A histidine on one of the target's helices offers a binder both a flat ring to lean against and nitrogens for hydrogen bonding. Around it lie small and nonpolar side chains, with more polar loops nearby. The target is a LuxR family transcriptional regulator from Pseudomonas, possibly just one domain of it. The structures and binding effects described here may be plausible, but all are computed and none is measured.

Target sequence: MIPRIIIADDHPAILHGCQVVLLNDSSFAKIQATVTSVPELFSALENHECDVLIVDYSMPGADMDGLQMLGVLNRRYPNLPVLVLTGEENLGILRLILEAKVRGIIQKNSDILCLPKAVRTVLRRGIYLNDALKKALAEAPRSTAGETLLSPRELEIVRLLASGKSPEDIAEILHRSIKTVSWGKNSAKRKLGIQSDAQLYQYYASLAKSTVEHAG

Starting binder, a 91-residue minibinder: DSEAVREFFRRLFKALFNASSEEQAALAQNDDRVQKIWKLLFELSQEVDADDDSNGLGKARRAILKAAPKLDGSDRKILQLFLRILRRYSQ

In silico complex, binder last:
Amino acid sequence: MIPRIIIADDHPAILHGCQVVLLNDSSFAKIQATVTSVPELFSALENHECDVLIVDYSMPGADMDGLQMLGVLNRRYPNLPVLVLTGEENLGILRLILEAKVRGIIQKNSDILCLPKAVRTVLRRGIYLNDALKKALAEAPRSTAGETLLSPRELEIVRLLASGKSPEDIAEILHRSIKTVSWGKNSAKRKLGIQSDAQLYQYYASLAKSTVEHAG
Amino acid sequence: DSEAVREFFRRLFKALFNASSEEQAALAQNDDRVQKIWKLLFELSQEVDADDDSNGLGKARRAILKAAPKLDGSDRKILQLFLRILRRYSQ
Repeated sequence: MIPRIIIADDHPAILHGCQVVLLNDSSFAKIQATVTSVPELFSALENHECDVLIVDYSMPGADMDGLQMLGVLNRRYPNLPVLVLTGEENLGILRLILEAKVRGIIQKNSDILCLPKAVRTVLRRGIYLNDALKKALAEAPRSTAGETLLSPRELEIVRLLASGKSPEDIAEILHRSIKTVSWGKNSAKRKLGIQSDAQLYQYYASLAKSTVEHAG
Repeated sequence: DSEAVREFFRRLFKALFNASSEEQAALAQNDDRVQKIWKLLFELSQEVDADDDSNGLGKARRAILKAAPKLDGSDRKILQLFLRILRRYSQ
């Protein structure tokens, strides 16, 4: 059986690279669609049969991405295996991604060449994770990546703020009240000893830089 | 399928992920050519010998440089953009 695949990523060059990796063996897979936005993704799912979805976790500037998008996918397509592409390295956020019932995580900085193995794994009803991530997630909660002050929810709130979402948008995205979002933001500020939103965004920017994969 | 080839593509994907918004827009405007360049790079990677005593990145770069003059001018510009992005962001 040749799996039918849809790929969604707002980086077209990454999208094409993934496509070439999957089609190196022309009998391995059929690419039904490649899309660069969430509305195009849902349109493609309505118009094409799909055995595996490969989707970017974060699409800045999109109305919907991240956990909100994964939640809608799980509700509307509960039997569709979803592989998440992400540059995210925070283990708390990666745990939240897995709690959204995805069938695997591919880290964009390290292992896109494993896409064929990941596809085979999820078609066999398995869960794909690379060995390092599998080990890190299996260890005690104190093994969450480098930043342990903020809860995963607080980190997701800060990520969405840094991408330009309003508190009202974030409340809708996370299915929480705007009051809960405000408390999460203020909790993040207290934990970090920061007084302004600008300092909070700078913190997230520096955290993202420190979590970018480096040699050694 | 050598370790050097895997490392080259790892670095290339990392570099493209970290490319500037201006560079991302340039790649997006050249969708078909970007696809052609990916196919070329993957084909060249399959032709590079798995020579265990050499710098695989250096060999990959030499193979690319030998292939570049055979591309038309527009395809060559996209390859050059890939290589510039790789140089800026992969180390």

The binder presents its first three helices to the target. Substitutions are named by binder position, and each design is made from, and compared with, the best design so far.

## Design 1: positions 6, 17 and 31

Arg6 to Ile, Phe17 to His and Asp31 to Tyr together are predicted to be severely damaging. Originally, Arg6 rests on target Leu113, Phe17 lies against target His11, Gly87 and Lys108, and Asp31 hydrogen-bonds to target His16, the histidine introduced above. The variant has no reliable placement, so its new contacts are unknown and the loss cannot be assigned to one substitution.

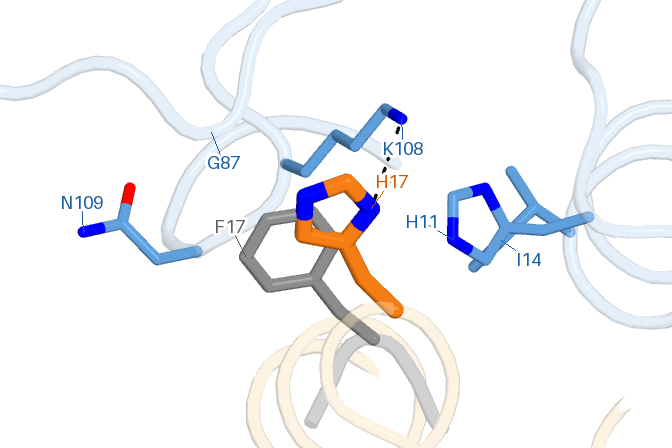
Phe17 to His near target His11, Gly87 and Lys108, with the old side chain gray, the new one orange and target residues blue. Here and below, any dashes link polar atoms that lie close in one sampled model; the discussion ignores those that don't recur across predictions.

## Design 2: positions 10, 13 and 34

With Arg10 to His, Phe13 to Met and Val34 to Ser, the design ranks far worse. Arg10 had touched target Ser110, Phe13 target Gly17, Val21 and Ile112, and Val34 target Ala13 and His16. No dependable complex emerges. Exchanging a rigid ring for a flexible chain, and valine for a small polar residue, may weaken the nonpolar core of the interface.

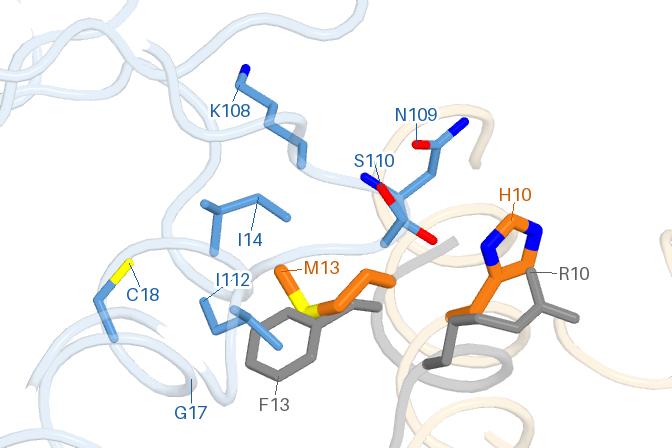
Phe13 to Met and Arg10 to His, with target Gly17, Ser110 and Ile112.

## Design 3: positions 10, 13 and 46

Arg10 to Gln, Phe13 to Asp and Gln46 to Asn are predicted to impair binding greatly. The binder's position becomes uncertain. Gln46, on helix 3, only grazes target Asn24, so the likelier culprit is Asp13, which would bring a charge to the nonpolar patch around target Ile112.

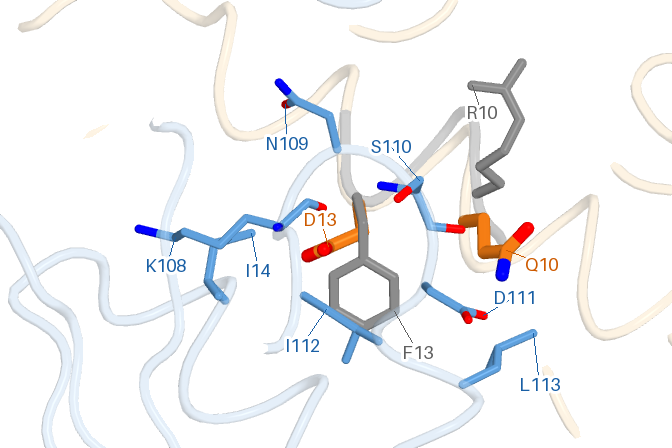
Phe13 to Asp and Arg10 to Gln, overlaid on the earlier design's pose near target Ser110 and Ile112.

## Design 4: positions 14, 17 and 18

Combining Lys14 to Trp, Phe17 to Leu and Asn18 to Met gives what is expected to be a much weaker binder. Lys14 and Asn18 sit on helix 1 at the fringe of the interface, both brushing target Val212. Making them hydrophobic evidently does not rescue a design lacking the Phe17 ring, and may itself do harm; no trustworthy pose shows which.

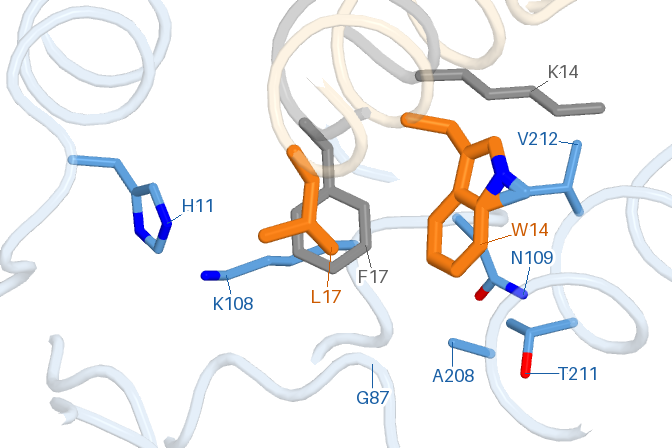
Lys14 to Trp and Phe17 to Leu, with target His11, Lys108 and Val212.

## Design 5: positions 10 and 46

The pair Arg10 to Tyr and Gln46 to Asn ranks worse. Tyr10 keeps arginine's contact with target Ser110 and adds target Asn109, while Asn46 grazes target Asn24 as glutamine did. These contacts do not explain the decline, though a bulky ring may suit this polar spot poorly.

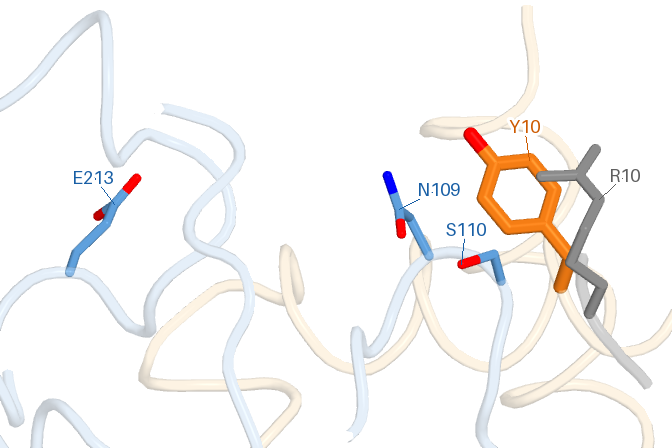
Arg10 to Tyr beside target Asn109, Ser110 and Glu213.

## Design 6: positions 10 and 42

Arg10 to His with Phe42 to Val is predicted to diminish binding. His10 touches target Asn109 and Ser110 and gains a hydrogen bond to the Asn109 backbone. On helix 3, however, Phe42 had covered target Val20 and Val21, and valine reaches only Val20. Binder Phe9 also loses target Leu113, and binder Phe13 loses Val21. The lost nonpolar contact probably outweighs the new hydrogen bond.

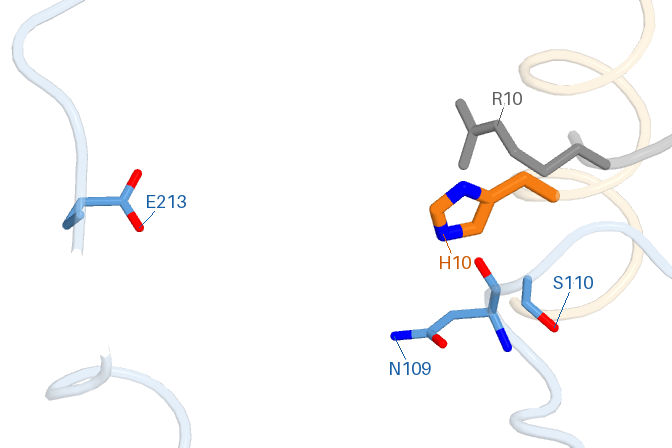
Arg10 to His with target Asn109, Ser110 and Glu213.

## Design 7: positions 13, 14 and 34

Phe13 to Leu, Lys14 to Arg and Val34 to Phe are predicted to be highly damaging. No credible arrangement of the complex results. Leucine is hydrophobic but may not fill the space Phe13 occupies over target Gly17 and Ile112, while a ring at 34 could crowd target Ala13 and His16.

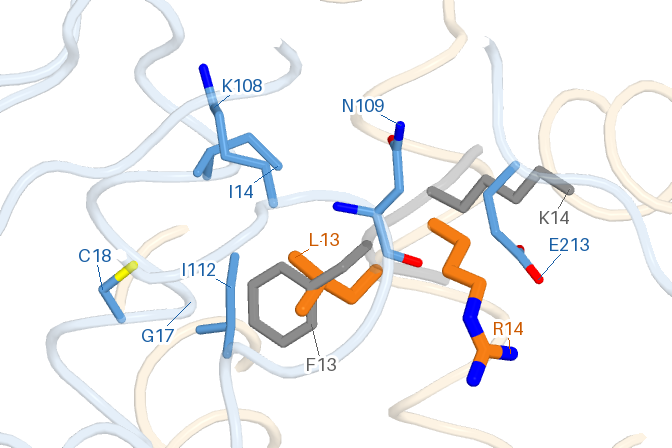
Phe13 to Leu and Lys14 to Arg, overlaid on the earlier design's pose near target Gly17, Asn109 and Ile112.

## Design 8: positions 31 and 34

After Asp31 to Pro and Val34 to Ser, the design ranks much worse. Both original helix 3 residues meet target His16, and the variant cannot be placed with confidence. Proline cannot reproduce aspartate's hydrogen bond and constrains the backbone, and serine offers less nonpolar surface than valine. Either could unsettle the fit around the histidine.

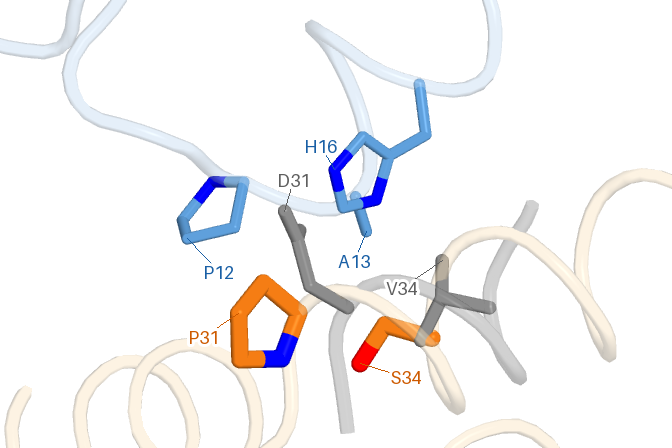
Val34 to Ser and Asp31 to Pro, with target Pro12, Ala13 and His16.

## Design 9: positions 17, 24 and 72

Phe17 to Leu, Gln24 to Asn and Asp72 to Ser are predicted to diminish binding sharply. Phe17 and Gln24, the latter on helix 2, both touch target His11 in the starting design, whereas Asp72 lies in a loop without lasting target contact. The pose is again unresolved. Leu17 is shared with design 4, which casts suspicion on it without isolating it.

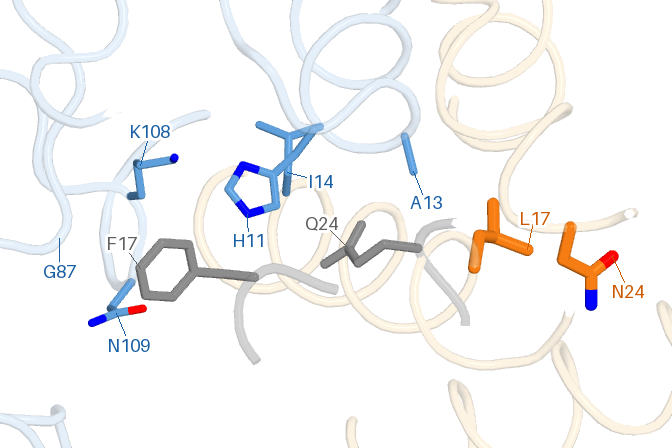
Phe17 to Leu and Gln24 to Asn, overlaid on the earlier design's pose near target His11, Gly87 and Lys108.

## Design 10: positions 16, 17 and 35

A design carrying Leu16 to Ser, Phe17 to Ile and Gln35 to Glu is expected to be a far weaker binder. Leu16 had rested against target Ala13, and Gln35 against target His16. The new contacts cannot be established, but shrinking two neighboring hydrophobic residues on helix 1 plausibly leaves gaps.

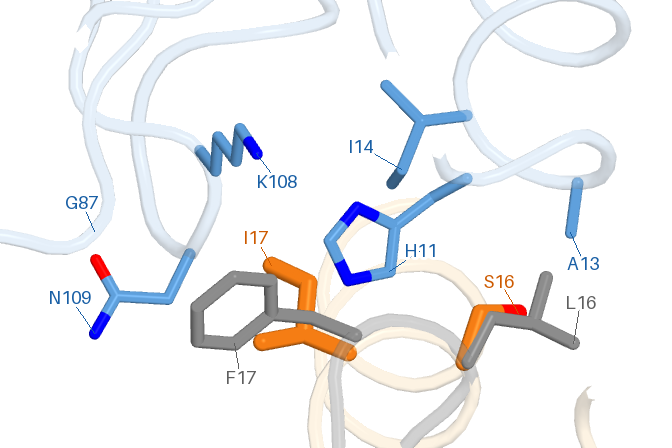
Phe17 to Ile and Leu16 to Ser, with target His11, Ala13 and Lys108.

## Design 11: positions 9, 18 and 27

Phe9 to Asn, Asn18 to Tyr and Leu27 to Gln rank far worse as a set. Phe9 had covered target Leu113, and Leu27 target Ala13, so polar amides now replace nonpolar partners on helices 1 and 2. That may be why no convincing pose remains, although the larger Tyr18 near target Val212 could contribute.

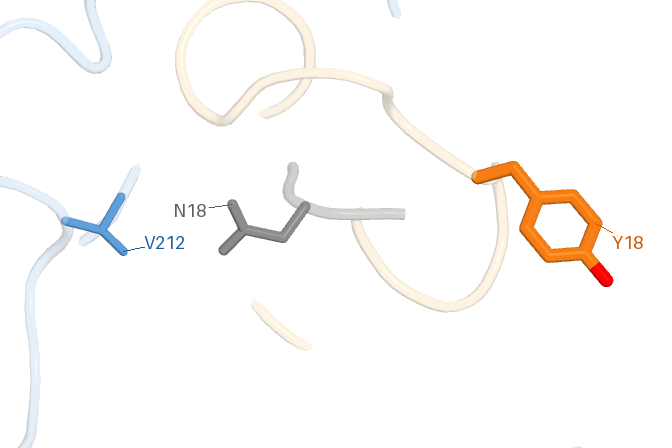
Asn18 to Tyr, overlaid on the earlier design's pose near target Val212.

## Design 12: positions 16 and 31

Leu16 to Phe and Asp31 to Tyr are predicted to impair binding severely. Large rings replace residues that met target Ala13 and His16, and the binder has no well-defined placement. Crowding is a reasonable guess, and Tyr31 also appears in design 1.

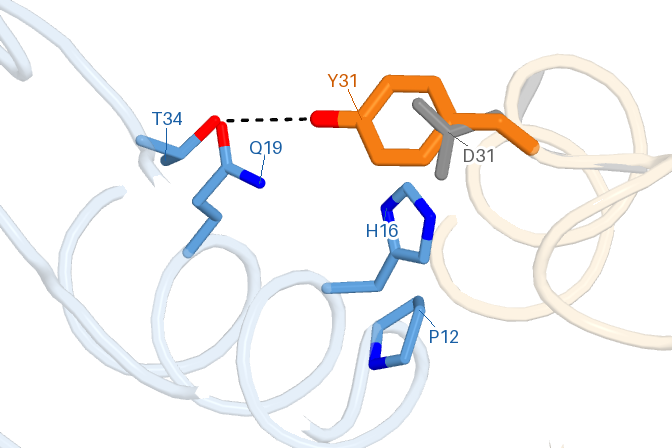
Asp31 to Tyr with target Pro12, His16 and Gln19.

## Design 13: positions 27 and 35

Leu27 to Phe and Gln35 to Val are predicted to improve binding. Phe27 retains target Ala13 and extends to target Pro12, while Val35 takes over glutamine's contact with target His16. Elsewhere, binder Lys39 reaches target Val20, and binder Phe13 trades target Val21 for Lys108. Added nonpolar surface probably suits this target helix, though the credit cannot be divided. Both substitutions carry forward into the new best design so far.

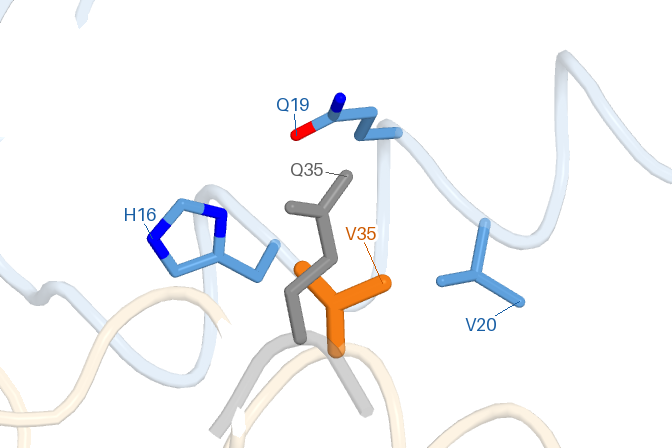
Gln35 to Val with target His16, Gln19 and Val20.

## Design 14: positions 17, 24 and 31

Phe17 to Arg, Gln24 to Asn and Asp31 to Ser are together predicted to be advantageous. Phe17 had been touching target His11, Ile14 and Lys108. Arg17 keeps Ile14 and Lys108 and makes a backbone hydrogen bond with His11. Asn24 shifts from target His11 to Pro12, and Ser31 stays against target His16 without aspartate's hydrogen bond. Binder Phe82 gains target Ala13, while binder Phe13 loses target Lys108.

Neither the ring at 17 nor the hydrogen bond at 31 is therefore indispensable. Arginine's long chain and polar tip may serve where histidine, leucine and isoleucine fall short. All three substitutions are kept.

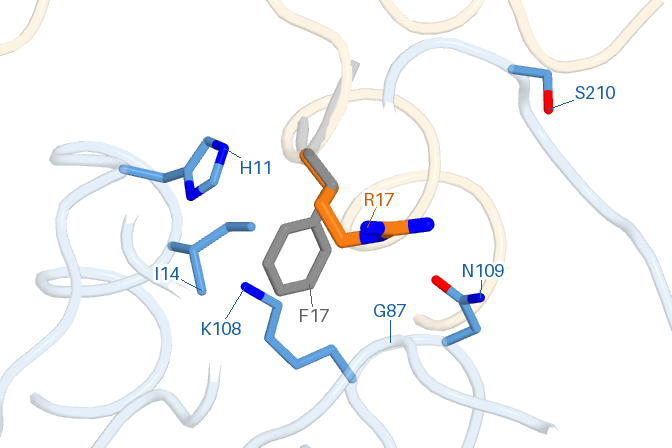
Phe17 to Arg near target His11, Ile14 and Lys108, with the old binder overlaid on the new pose.

## Design 15: positions 1, 10 and 70

Asp1 to Met, Arg10 to Thr and Lys70 to Arg are predicted to boost binding. Asp1 had no stable target contact, whereas Met1 finds a nonpolar partner in target Leu113. Arg10 by now lies against target Asn109 and Ser110; Thr10 keeps Asn109 and hydrogen-bonds to the Ser110 backbone. Position 70, on helix 4, has no persistent contact before or after, so the gain more likely comes from the other two. All three join the best design so far.

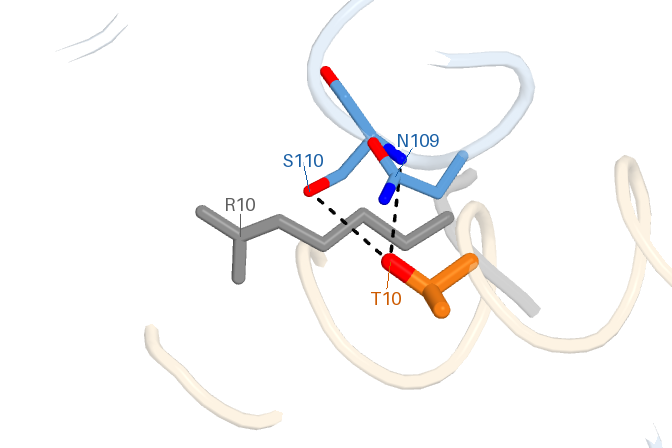
Arg10 to Thr beside target Asn109 and Ser110.

## Design 16: positions 9, 14 and 39

Phe9 to Leu, Lys14 to Arg and Lys39 to Glu are predicted to be tolerated, ranking about the same. Leu9 still meets target Leu113, and Glu39 still meets target Val20. Lys14 had acquired a salt bridge to target Glu89 and contact with target Ala215; Arg14 exchanges these for a hydrogen bond to the target Asn109 backbone.

Binder Met1 loses target Leu113, but binder Phe13 regains target Val21, Phe27 regains target Pro12, and Gln46 hydrogen-bonds to target Asn24. Gains and losses appear to cancel, and the substitutions are not kept.

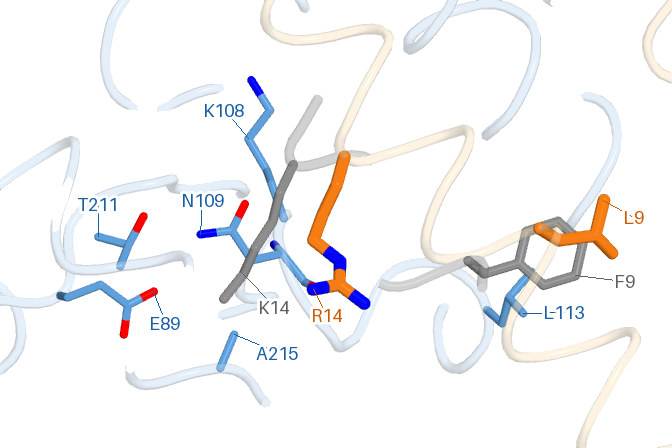
Lys14 to Arg and Phe9 to Leu, with target Glu89, Asn109 and Leu113.

## What the predictions favor

Design 15 is the overall best. It combines the substitutions of designs 13, 14 and 15, ranks far better than the start and has a confidently predicted interface.

Final sequence: MSEAVREFFTRLFKALRNASSEENAAFAQNSDRVVKIWKLLFELSQEVDADDDSNGLGKARRAILKAAPRLDGSDRKILQLFLRILRRYSQ

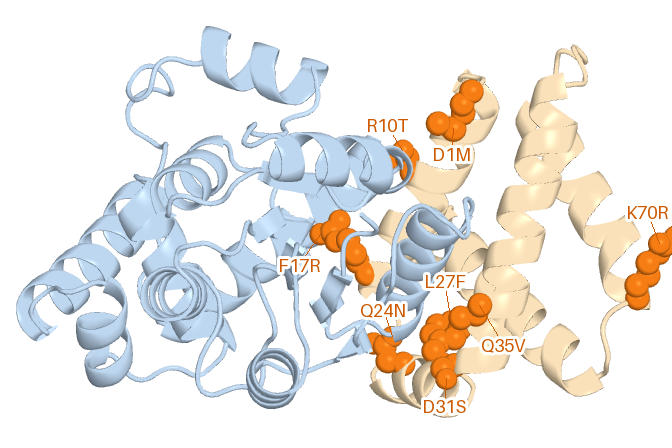
The final complex, with the target pale blue, the binder pale orange and side chains that differ from the start as orange spheres.

The predictions favor mostly nonpolar cover for the target helix running from Pro12 to Val20. Binder Leu16 and Phe27 meet its Ala13, while Val34, Val35 and a small Ser31 gather around its His16. Binder Trp38, never varied, spans target His16, Gly17 and Val20 and hydrogen-bonds to the Ala13 backbone. Target Ile112 and Leu113 also take hydrophobic partners: phenylalanine at binder position 13, phenylalanine or leucine at 9, and methionine at 1.

Near the target's loops, the predictions favor side chains that combine carbon surface with polar groups: binder Thr10 by target Asn109 and Ser110, Arg17 by target His11 and Lys108, and Lys14 by target Glu89, with arginine tolerated at 14. Binder Tyr89, unchanged throughout, ends up hydrogen-bonding to the backbone of target Val212 and Gly216.

The lower-ranked designs suggest avoiding replacement of Phe13, rings at 10, shorter side chains at 17, tyrosine or proline at 31, serine or phenylalanine at 16 and 34, and polar amides at 9 and 27. Every substitution is tested in combination, so these preferences remain inferences about individual positions.